# Binder design against the hydrogenase maturation peptidase HycI: a variant-by-variant account

The target is the hydrogenase maturation peptidase HycI from an unclassified member of Candidatus Omnitrophota.

Target sequence: MSNLLTAEIDDLLKPAAALTVIICVGNTLRSDDGVGPYIASYLSNSKLLAVIDAGYNPENFIGEAAGLKPGRIVIIDAADFGGKAGEVKVINEGDIPGASLSTHAIPLKVIYHILKEDTASEIKFIGIQPKEVRHGECLSPEVRAAADKIITKIKKEFTDA

Starting design, a nanobody, numbered sequentially along the chain shown: QVQLVETGGGLVQAGGSLRLSCAASGRTVNVHLMAWFRQAPGTEREFVALILRKGKTFYADSVKGRFVISRDNDKNMAYLQMNSLKSEDTAIYYCGALGREKNRGRPSGPYAFYWGQGTQVTVSS

Predicted complex (target, then binder):
């Protein structure tokens, strides 16, 4: 079971034939909800990778993402799918939470729908199971460990050298 | 250059209804979606309802079944029918729109999110 989830995640964090856009979503003032921006802060663009730190307003970056004409868009956010803290999962469209963890953000399910209408890109969600999302600026150890593995994988796989 | 104007707010008894309207003016903007948010004193602004150009709707769980969003694309209008109002629905209601500028009729700019000034809805018990 974990190997299949790891292989699917691994595939999304490797270069594809066309540009991959990674949209990192979250709120750094809400504990583990800051995992997306944390990941974005350690990554740089490369030939086949563009990273967008969307914060808690991903609607503001739909145009940028679509304009890059990527083959694939990967959205990374904290998501409560009933897993263990720090568990990483590809989230199917039907399982995308209807509400954002932030009360004034447009729900990610809506963002997914807009991207599907506006692009020819493959759209995928990677959810990271939070431990806590109350006020606070630090990631829990479990979520930070998951984030660091994702960062390391992306850096290794998207190095132009 | 997009201006959103909300109307229809006011005071209503619990169990009553109100209909909010939002007019998006901005002849150079292609409006992809229109939405309603609300903010009560001492709270953060929260999502209420949203409607895409092709009519697909989304609602917050707290209003589902009681509120109905609709739009008139030709007039760039959105409407929020609020039924079975409760005291916890008291808030300033803001219209929002996601759109992009048009140059000579063609969409040419990045998407931007635009906010209205808000309209007060007060539900008395």
């Amino acid at each position: 079971m974990s190997n299949l989830l790891t292989a699917e995640i691994d595939d999304l964090l490797k270069p594809a034939a066309a540009l991959t856009v990674i949209i990192c979503v979250g709120n750094t003032l809400r504990s583990d909800d800051g995992v997306g921006p944390y990941i974005a802060s350690y990554l740089s663009n490369s030939k086949l990778l563009a990273v967008i730190d969307a914060g808690y307003n991903p609607e503001n970056f739909i145009g940028e993402a679509a304009g890059l004409k990527p083959g694939r868009i990967v959205i990374i956010d904290a998501a409560d799918f009933g897993g263990k803290a720090g568990e990483v999962k590809v989230i199917n469209e039907g399982d995308i939470p209807g509400a954002s963890l932030s009360t004034h953000a447009i729900p990610l399910k809506v963002i997914y729908h807009i991207l599907k209408e506006d692009t020819a890109s493959e759209i995928k969600f990677i959810g990271i199971q939070p431990k806590e999302v109350r006020h606070g600026e630090c990631l829990s150890p479990e979520v930070r460990a998951a984030a660091d593995k994702i960062i390391t994988k992306i850096k290794k796989e998207f190095t132009d050298a | 250059q997009v201006q959103l104007v909300e109307t229809g707010g006011g005071l209503v008894q619990a169990g009553g209804s109100l209909r909010l309207s939002c007019a998006a003016s901005g002849r150079t903007v292609n409006v992809h979606l229109m939405a309603w948010f609300r903010q009560a004193p001492g709270t953060e602004r929260e999502f209420v309802a949203l409607i895409l150009r092709k009519g697909k709707t989304f609602y917050a769980d707290s209003v589902k079944g009681r509120f109905v969003i609709s739009r008139d694309n030709d007039k760039n209008m959105a409407y929020l029918q609020m039924n079975s109002l409760k005291s916890e629905d008291t808030a300033i209601y803001y219209c929002g729109a996601l759109g992009r500028e048009k140059n000579r009729g063609r969409p040419s700019g990045p998407y931007a999110f635009y906010w209205g000034q808000g309209t007060q809805v007060t539900v008395s018990s």

Every structure and every binding outcome described here is computed; none has been measured.

## 1. L52F/F58N

The first variant changes two CDR2 residues of the starting design, which serves as the parent. It is predicted to be deleterious. In the parent, L52 rests against the target's I114, and F58 lies across K109 and V110. F52 reaches more of the helix, touching H113, I114 and E117, but N58 keeps only H113. The binding pose also shifts, and F47 in the framework loses its backbone hydrogen bond with T103. A likely reason is that small, polar asparagine cannot replace the greasy surface of phenylalanine, though the two replacements are not separated. The starting design remains the parent.

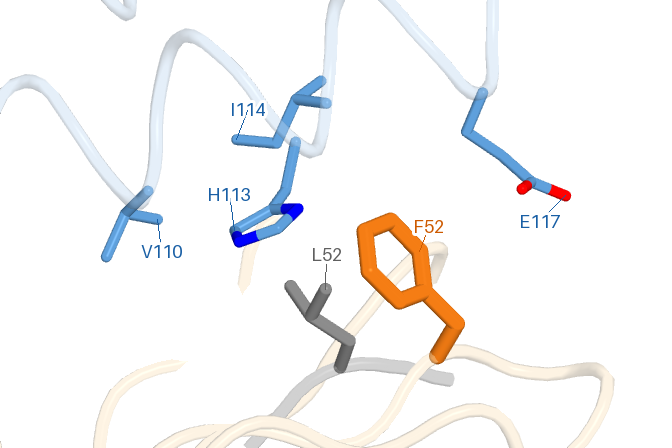
Close-up of L52F near target residues V110, H113, I114 and E117, with the old side chain in gray, the new one in orange and the target in blue. Throughout, dashed lines are the polar contacts of just the one model drawn; the text goes by what most predictions agree on, which may be fewer bonds.

## 2. H32D/L50K/K56S/F113L

This variant spans all three CDRs: H32D in CDR1, L50K and K56S in CDR2, and F113L in CDR3. It is computed to be strongly unfavorable, and the model finds no placement it can trust, so there are no new contacts to interpret. In the parent, H32 touches I114, L50 touches V110, K56 touches H113 and F113 touches I106. One plausible problem is charge: D32 brings a negative group towards a helix end that carries E117 and D118. The effect cannot be assigned to any single replacement, and the parent is unchanged.

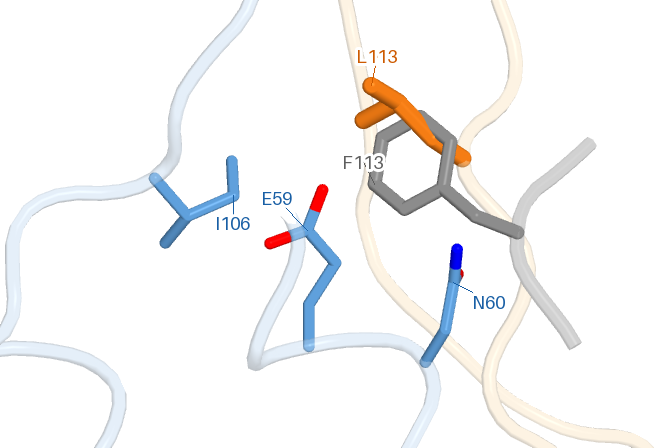
Close-up of F113L near target residues E59, N60 and I106.

## 3. L50V/K56R/F58Y/Y111H

Three replacements fall in CDR2 and one, Y111H, in CDR3. Together they are predicted to be neutral. V50 only grazes V110, where L50 sat firmly. R56 keeps the contact with H113 and adds a hydrogen bond to it, while Y58 still covers K109 and V110. H111 loses the tyrosine's hydrogen bond to D118 and only brushes N60, I62, G63 and D118. Perhaps the conservative changes at 56 and 58, which preserve charge and aromaticity, offset the weaker contacts elsewhere. The variant is not carried forward.

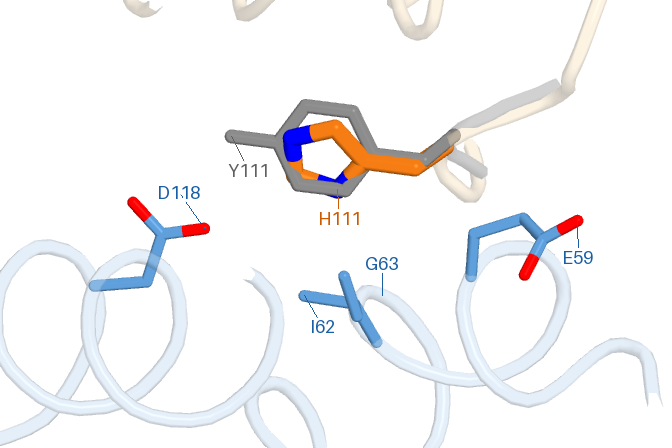
Close-up of Y111H near target residues E59, I62, G63 and D118.

## 4. H32M/F58V/Y111T/F113K

Here CDR1 receives H32M, CDR2 receives F58V, and CDR3 receives Y111T and F113K. The modelled interaction is essentially unchanged in strength, although the pose shifts. M32 makes no lasting contact, and V58 trades K109 and V110 for H113. The side chain of T111 hydrogen-bonds to the backbone of E59, replacing the tyrosine's contacts with I62, G63 and D118. K113 leaves I106 and forms a salt bridge with E59. That pairing of opposite charges may compensate for some of the lost hydrophobic contact. The starting design is still the parent.

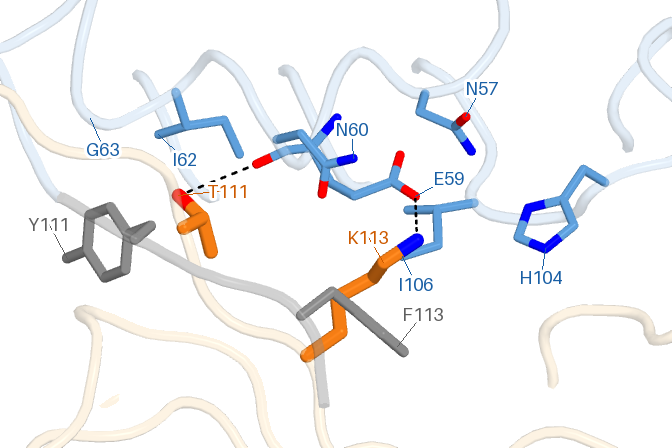
Close-up of Y111T and F113K near target residues N57, E59, N60, I62, G63, H104 and I106.

## 5. H32K/G99V

One replacement lies in CDR1 and the other in CDR3. The pair is predicted to be beneficial. H32 rested against I114; K32 instead forms a salt bridge with D118. Position 99 makes no lasting contact with the target as either glycine or valine. The new charge pairing is the likeliest source of the gain, which would also fit the poor showing of D32, but G99V is not tested separately. Both replacements are carried into the new parent.

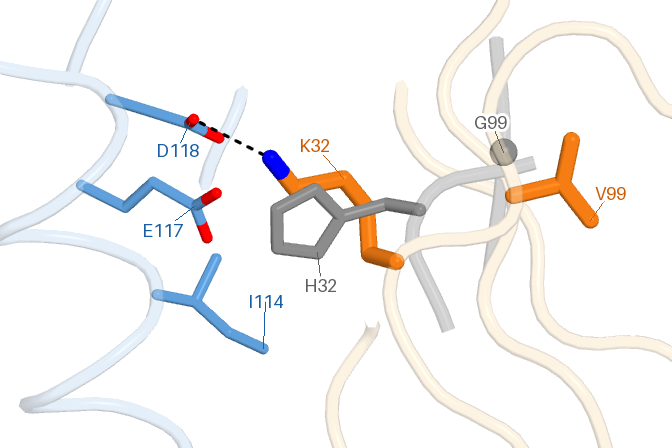
Close-up of H32K and G99V near target residues I114, E117 and D118.

## 6. R104P

This single replacement sits in CDR3. It is predicted to be harmless, neither helping nor hurting. Neither the arginine nor the proline holds any lasting contact with the target, so a small effect is unsurprising. The parent keeps R104.

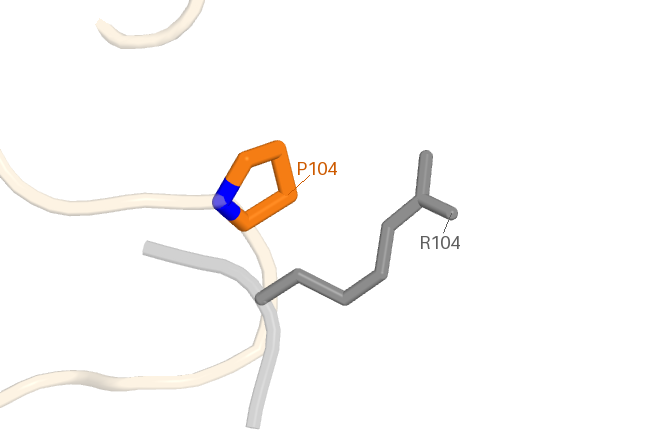
Close-up of R104P, with the old binder laid onto the new pose and no target residue near enough to be drawn.

## 7. L50M/L52V/F58W/Y111M

Three CDR2 replacements are joined by Y111M in CDR3. The variant is expected to reduce affinity. M50 holds V110 and adds I106, but V52 loses even the light touch that L52 had on V110 and H113. W58 keeps V110 while giving up K109 and H113, and K56 also lets go of H113. M111 touches D118 without the tyrosine's hydrogen bond. That bond is unlikely to explain the result alone, since H111 and T111 also lack it in variants predicted to be neutral; the combined losses are a better guess. The parent stays as it was.

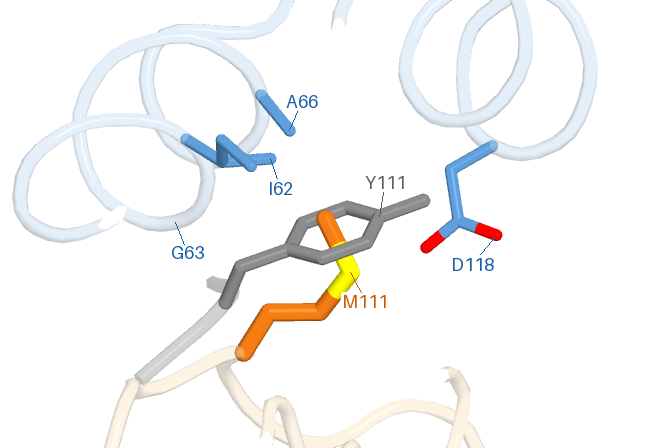
Close-up of Y111M near target residues I62, G63, A66 and D118, with the old binder laid onto the new pose.

## 8. N30Y/F113L

N30Y lies in CDR1 and F113L in CDR3. Together they are predicted to be helpful. Neither N30 nor Y30 makes lasting contact with the target. L113 keeps the parent phenylalanine's contact with I106 and also meets E59. Around it, K32 now touches I114, L33 touches I106 and E44 hydrogen-bonds to T103, while F47 loses its backbone bond with T103 and Y111 loses G63. The smaller leucine may simply fit better beside I106, although N30Y could contribute indirectly. Both replacements are carried forward.

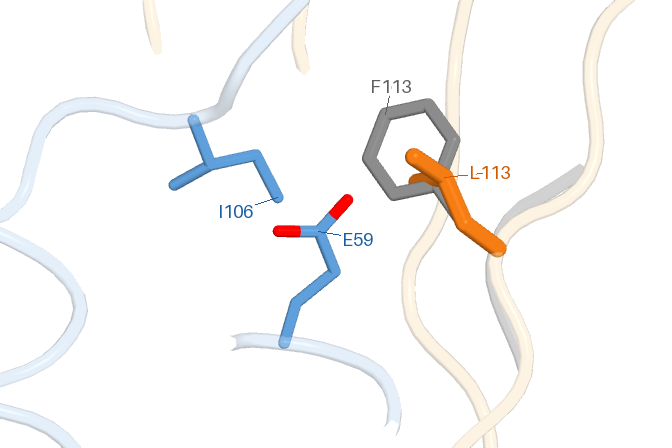
Close-up of F113L near target residues E59 and I106.

## 9. L33A/R104P/P107D/G109Y

L33A is in CDR1; the other three replacements are in CDR3. The set is expected to enhance affinity. Yet the contacts do not explain why: A33 gives up the leucine's contact with I106, positions 104 and 107 touch nothing lasting before or after, and Y109 merely skims G63. R104P was neutral alone in an earlier parent, so the benefit probably lies with the other replacements or with the combination. All four enter the new parent.

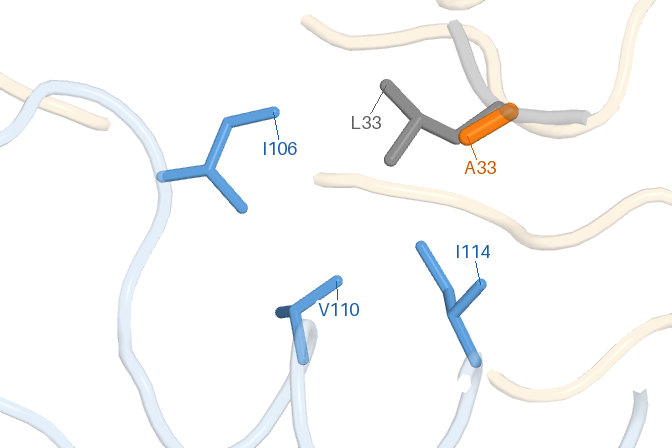
Close-up of L33A near target residues I106, V110 and I114.

## 10. K54R/F58H/L98F/L113M

Two CDR2 and two CDR3 replacements make up this variant. It is computed to be strongly unfavorable. R54 loses a glancing touch on E117. H58 gains a hydrogen bond to H113 but abandons K109 and V110. F98 presses on E59 and I114, which L98 only skimmed, and M113 retains I106. The polar histidine is probably a poor substitute for phenylalanine beside V110, but the size of the drop cannot be pinned on it. None of the four is kept.

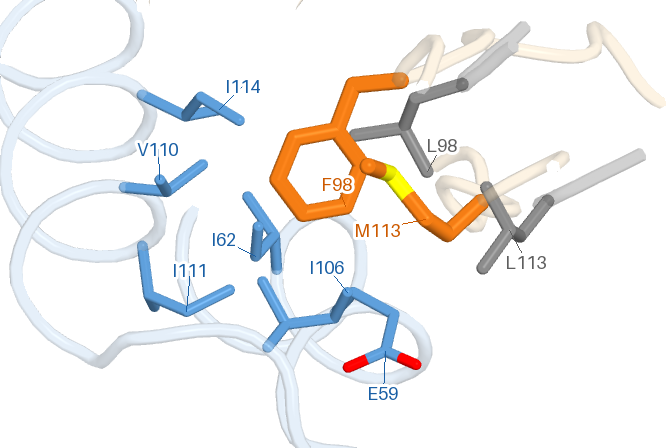
Close-up of L98F and L113M near target residues E59, I62, I106, V110, I111 and I114.

## 11. P110E

A single CDR3 residue changes here. The modelled interaction gets stronger. E110 itself makes no lasting contact, losing the slight brush that P110 had with G63. The difference appears next door, where Y109 now rests on G63 and hydrogen-bonds to D118. Removing the rigid proline may let the loop present that tyrosine better. P110E joins the parent.

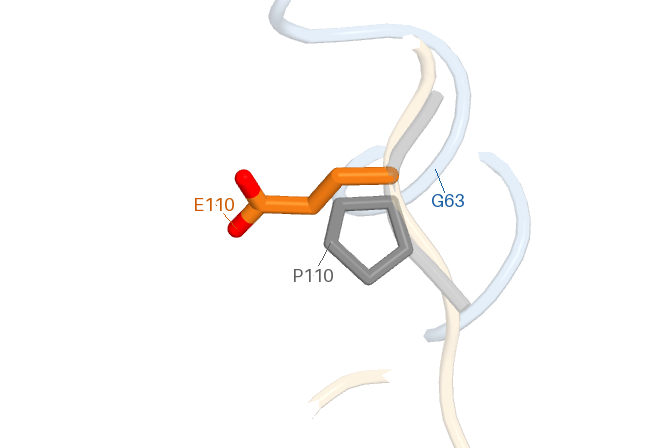
Close-up of P110E near target residue G63.

## 12. L50V/L52K

Both replacements are in CDR2. The variant is predicted to be harmful. V50 still touches V110. K52 gains a salt bridge with E117 and contacts V110 and H113, but loses I114. Elsewhere, R100 pairs with D118 and K56 hydrogen-bonds to H113, while Y109 loses both G63 and D118 and L98 loses I106. New charge pairs apparently do not repay the disrupted contacts. The parent is retained.

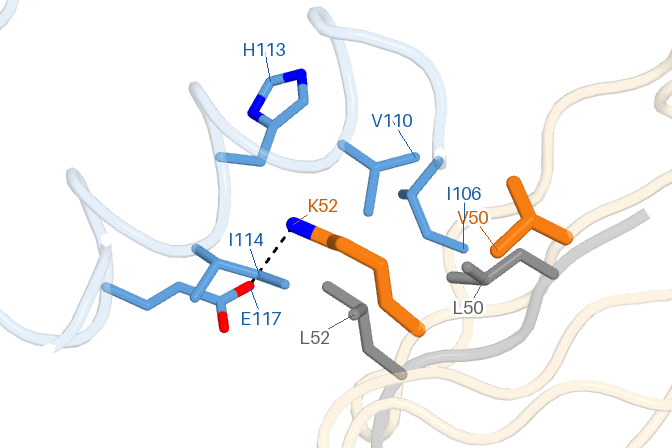
Close-up of L52K and L50V near target residues I106, V110, H113, I114 and E117.

## 13. K56Q/L98G

K56Q is in CDR2 and L98G in CDR3. The pair is predicted to be severely deleterious. Q56 still touches H113, whereas G98 loses the leucine's contacts with E59 and I106. F37 also leaves A105, and Y109 leaves G63; L113 gains E59. Since glycine has no side chain to fill the space, L98G is the more likely culprit, though not a proven one. Neither replacement is kept.

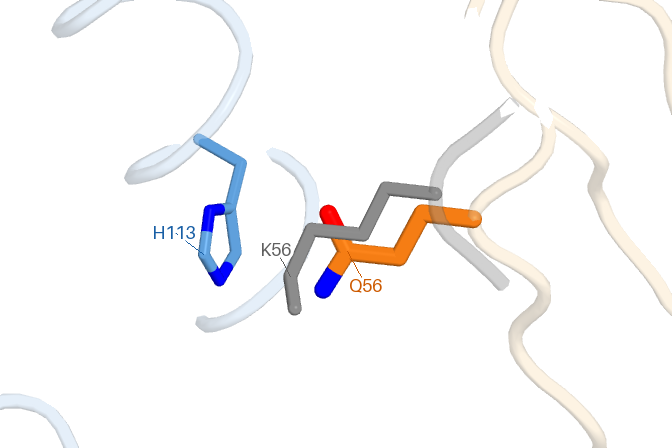
Close-up of K56Q near target residue H113.

## 14. F58Y/Y109H

One replacement is in CDR2, the other in CDR3. The variant is expected to reduce affinity. Y58 keeps V110 and H113, adds a hydrogen bond to H113 and loses K109. H109 only brushes G63 and E64, losing A66 and the hydrogen bond to D118. The smaller ring at 109 probably covers less surface, but the two effects remain entangled. The parent does not change.

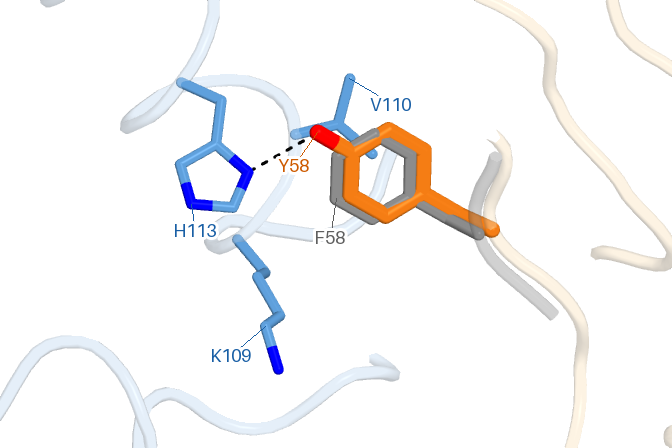
Close-up of F58Y near target residues K109, V110 and H113.

## 15. K32G/Y109K

This variant alters CDR1 and CDR3 together. It is computed to be highly unfavorable. In the parent, K32 touches I114 and forms salt bridges with E117 and D118; G32 does none of this. K109 likewise loses G63, A66 and D118. The pose shifts, and L98 leaves E59 and I106. Losing the positive charge at 32 is a natural suspect, alongside losing the aromatic ring at 109. The parent stands.

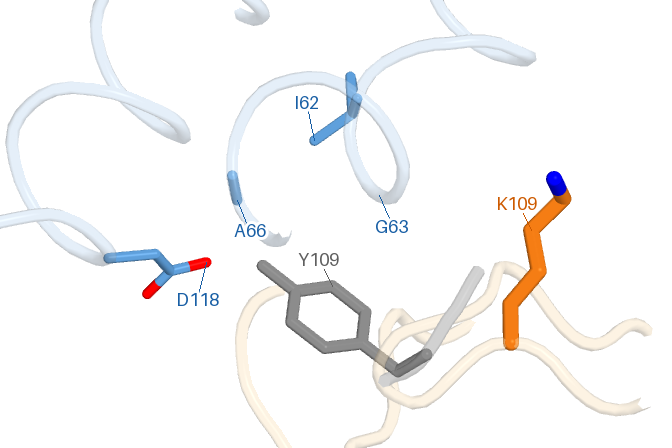
Close-up of Y109K near target residues I62, G63, A66 and D118.

## 16. L98F

Only this CDR3 residue changes. The replacement is predicted to be deleterious. F98 keeps E59 but exchanges I106 for I62 and I114. Y109 loses G63 and D118, and Y111 loses I114. New links from R100 to D118 and from D107 to K69 do not make up the difference. The bulkier ring probably crowds its neighbors. L98 stays.

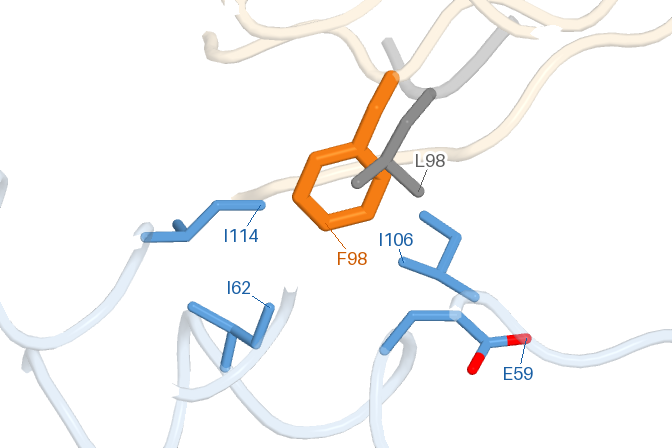
Close-up of L98F near target residues E59, I62, I106 and I114.

## The final design

The best design is the parent that emerged from P110E. It carries N30Y, H32K, L33A, G99V, R104P, P107D, G109Y, P110E and F113L, and is predicted to bind far better than the starting design.

Final sequence: QVQLVETGGGLVQAGGSLRLSCAASGRTVYVKAMAWFRQAPGTEREFVALILRKGKTFYADSVKGRFVISRDNDKNMAYLQMNSLKSEDTAIYYCGALVREKNPGRDSYEYALYWGQGTQVTVSS

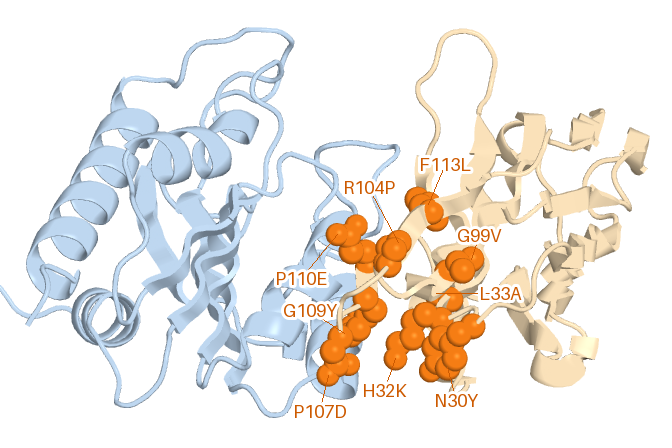
The whole final complex, with the target in pale blue, the binder in pale orange and the side chains that differ from the start as orange spheres.

## What this target wants from a binder

The predictions favor a greasy center with a positive charge at one edge. In CDR2, L50 and L52 meet V110 and I114 on the target's helix, and F58 covers K109, V110 and H113. No tested replacement at these three positions belongs to an improved variant, though all came in combinations. Valine at 50 and tyrosine or valine at 58 are sometimes tolerated; polar asparagine or histidine at 58 appears only in weaker variants.

At position 32, lysine suits the acidic E117 and D118, while aspartate and glycine appear in strongly weakened variants. Position 56 seems to favor a positive side chain beside H113, with arginine tolerated in company.

In CDR3, a medium-sized leucine is favored at 98: phenylalanine alone is harmful, and glycine looks worse still. Leucine also suits 113, beside I106. Tyrosine at 109 can reach G63, A66 and D118, and both variants that replace it are weaker. Y111 contacts I62, I114 and D118, yet seems more forgiving.

The modelled trends advise against negative charge at 32, lost bulk at 98, and trading core hydrophobic contacts for new polar ones. P110E adds a subtler lesson: a residue without lasting target contact can still matter, perhaps by positioning its neighbor.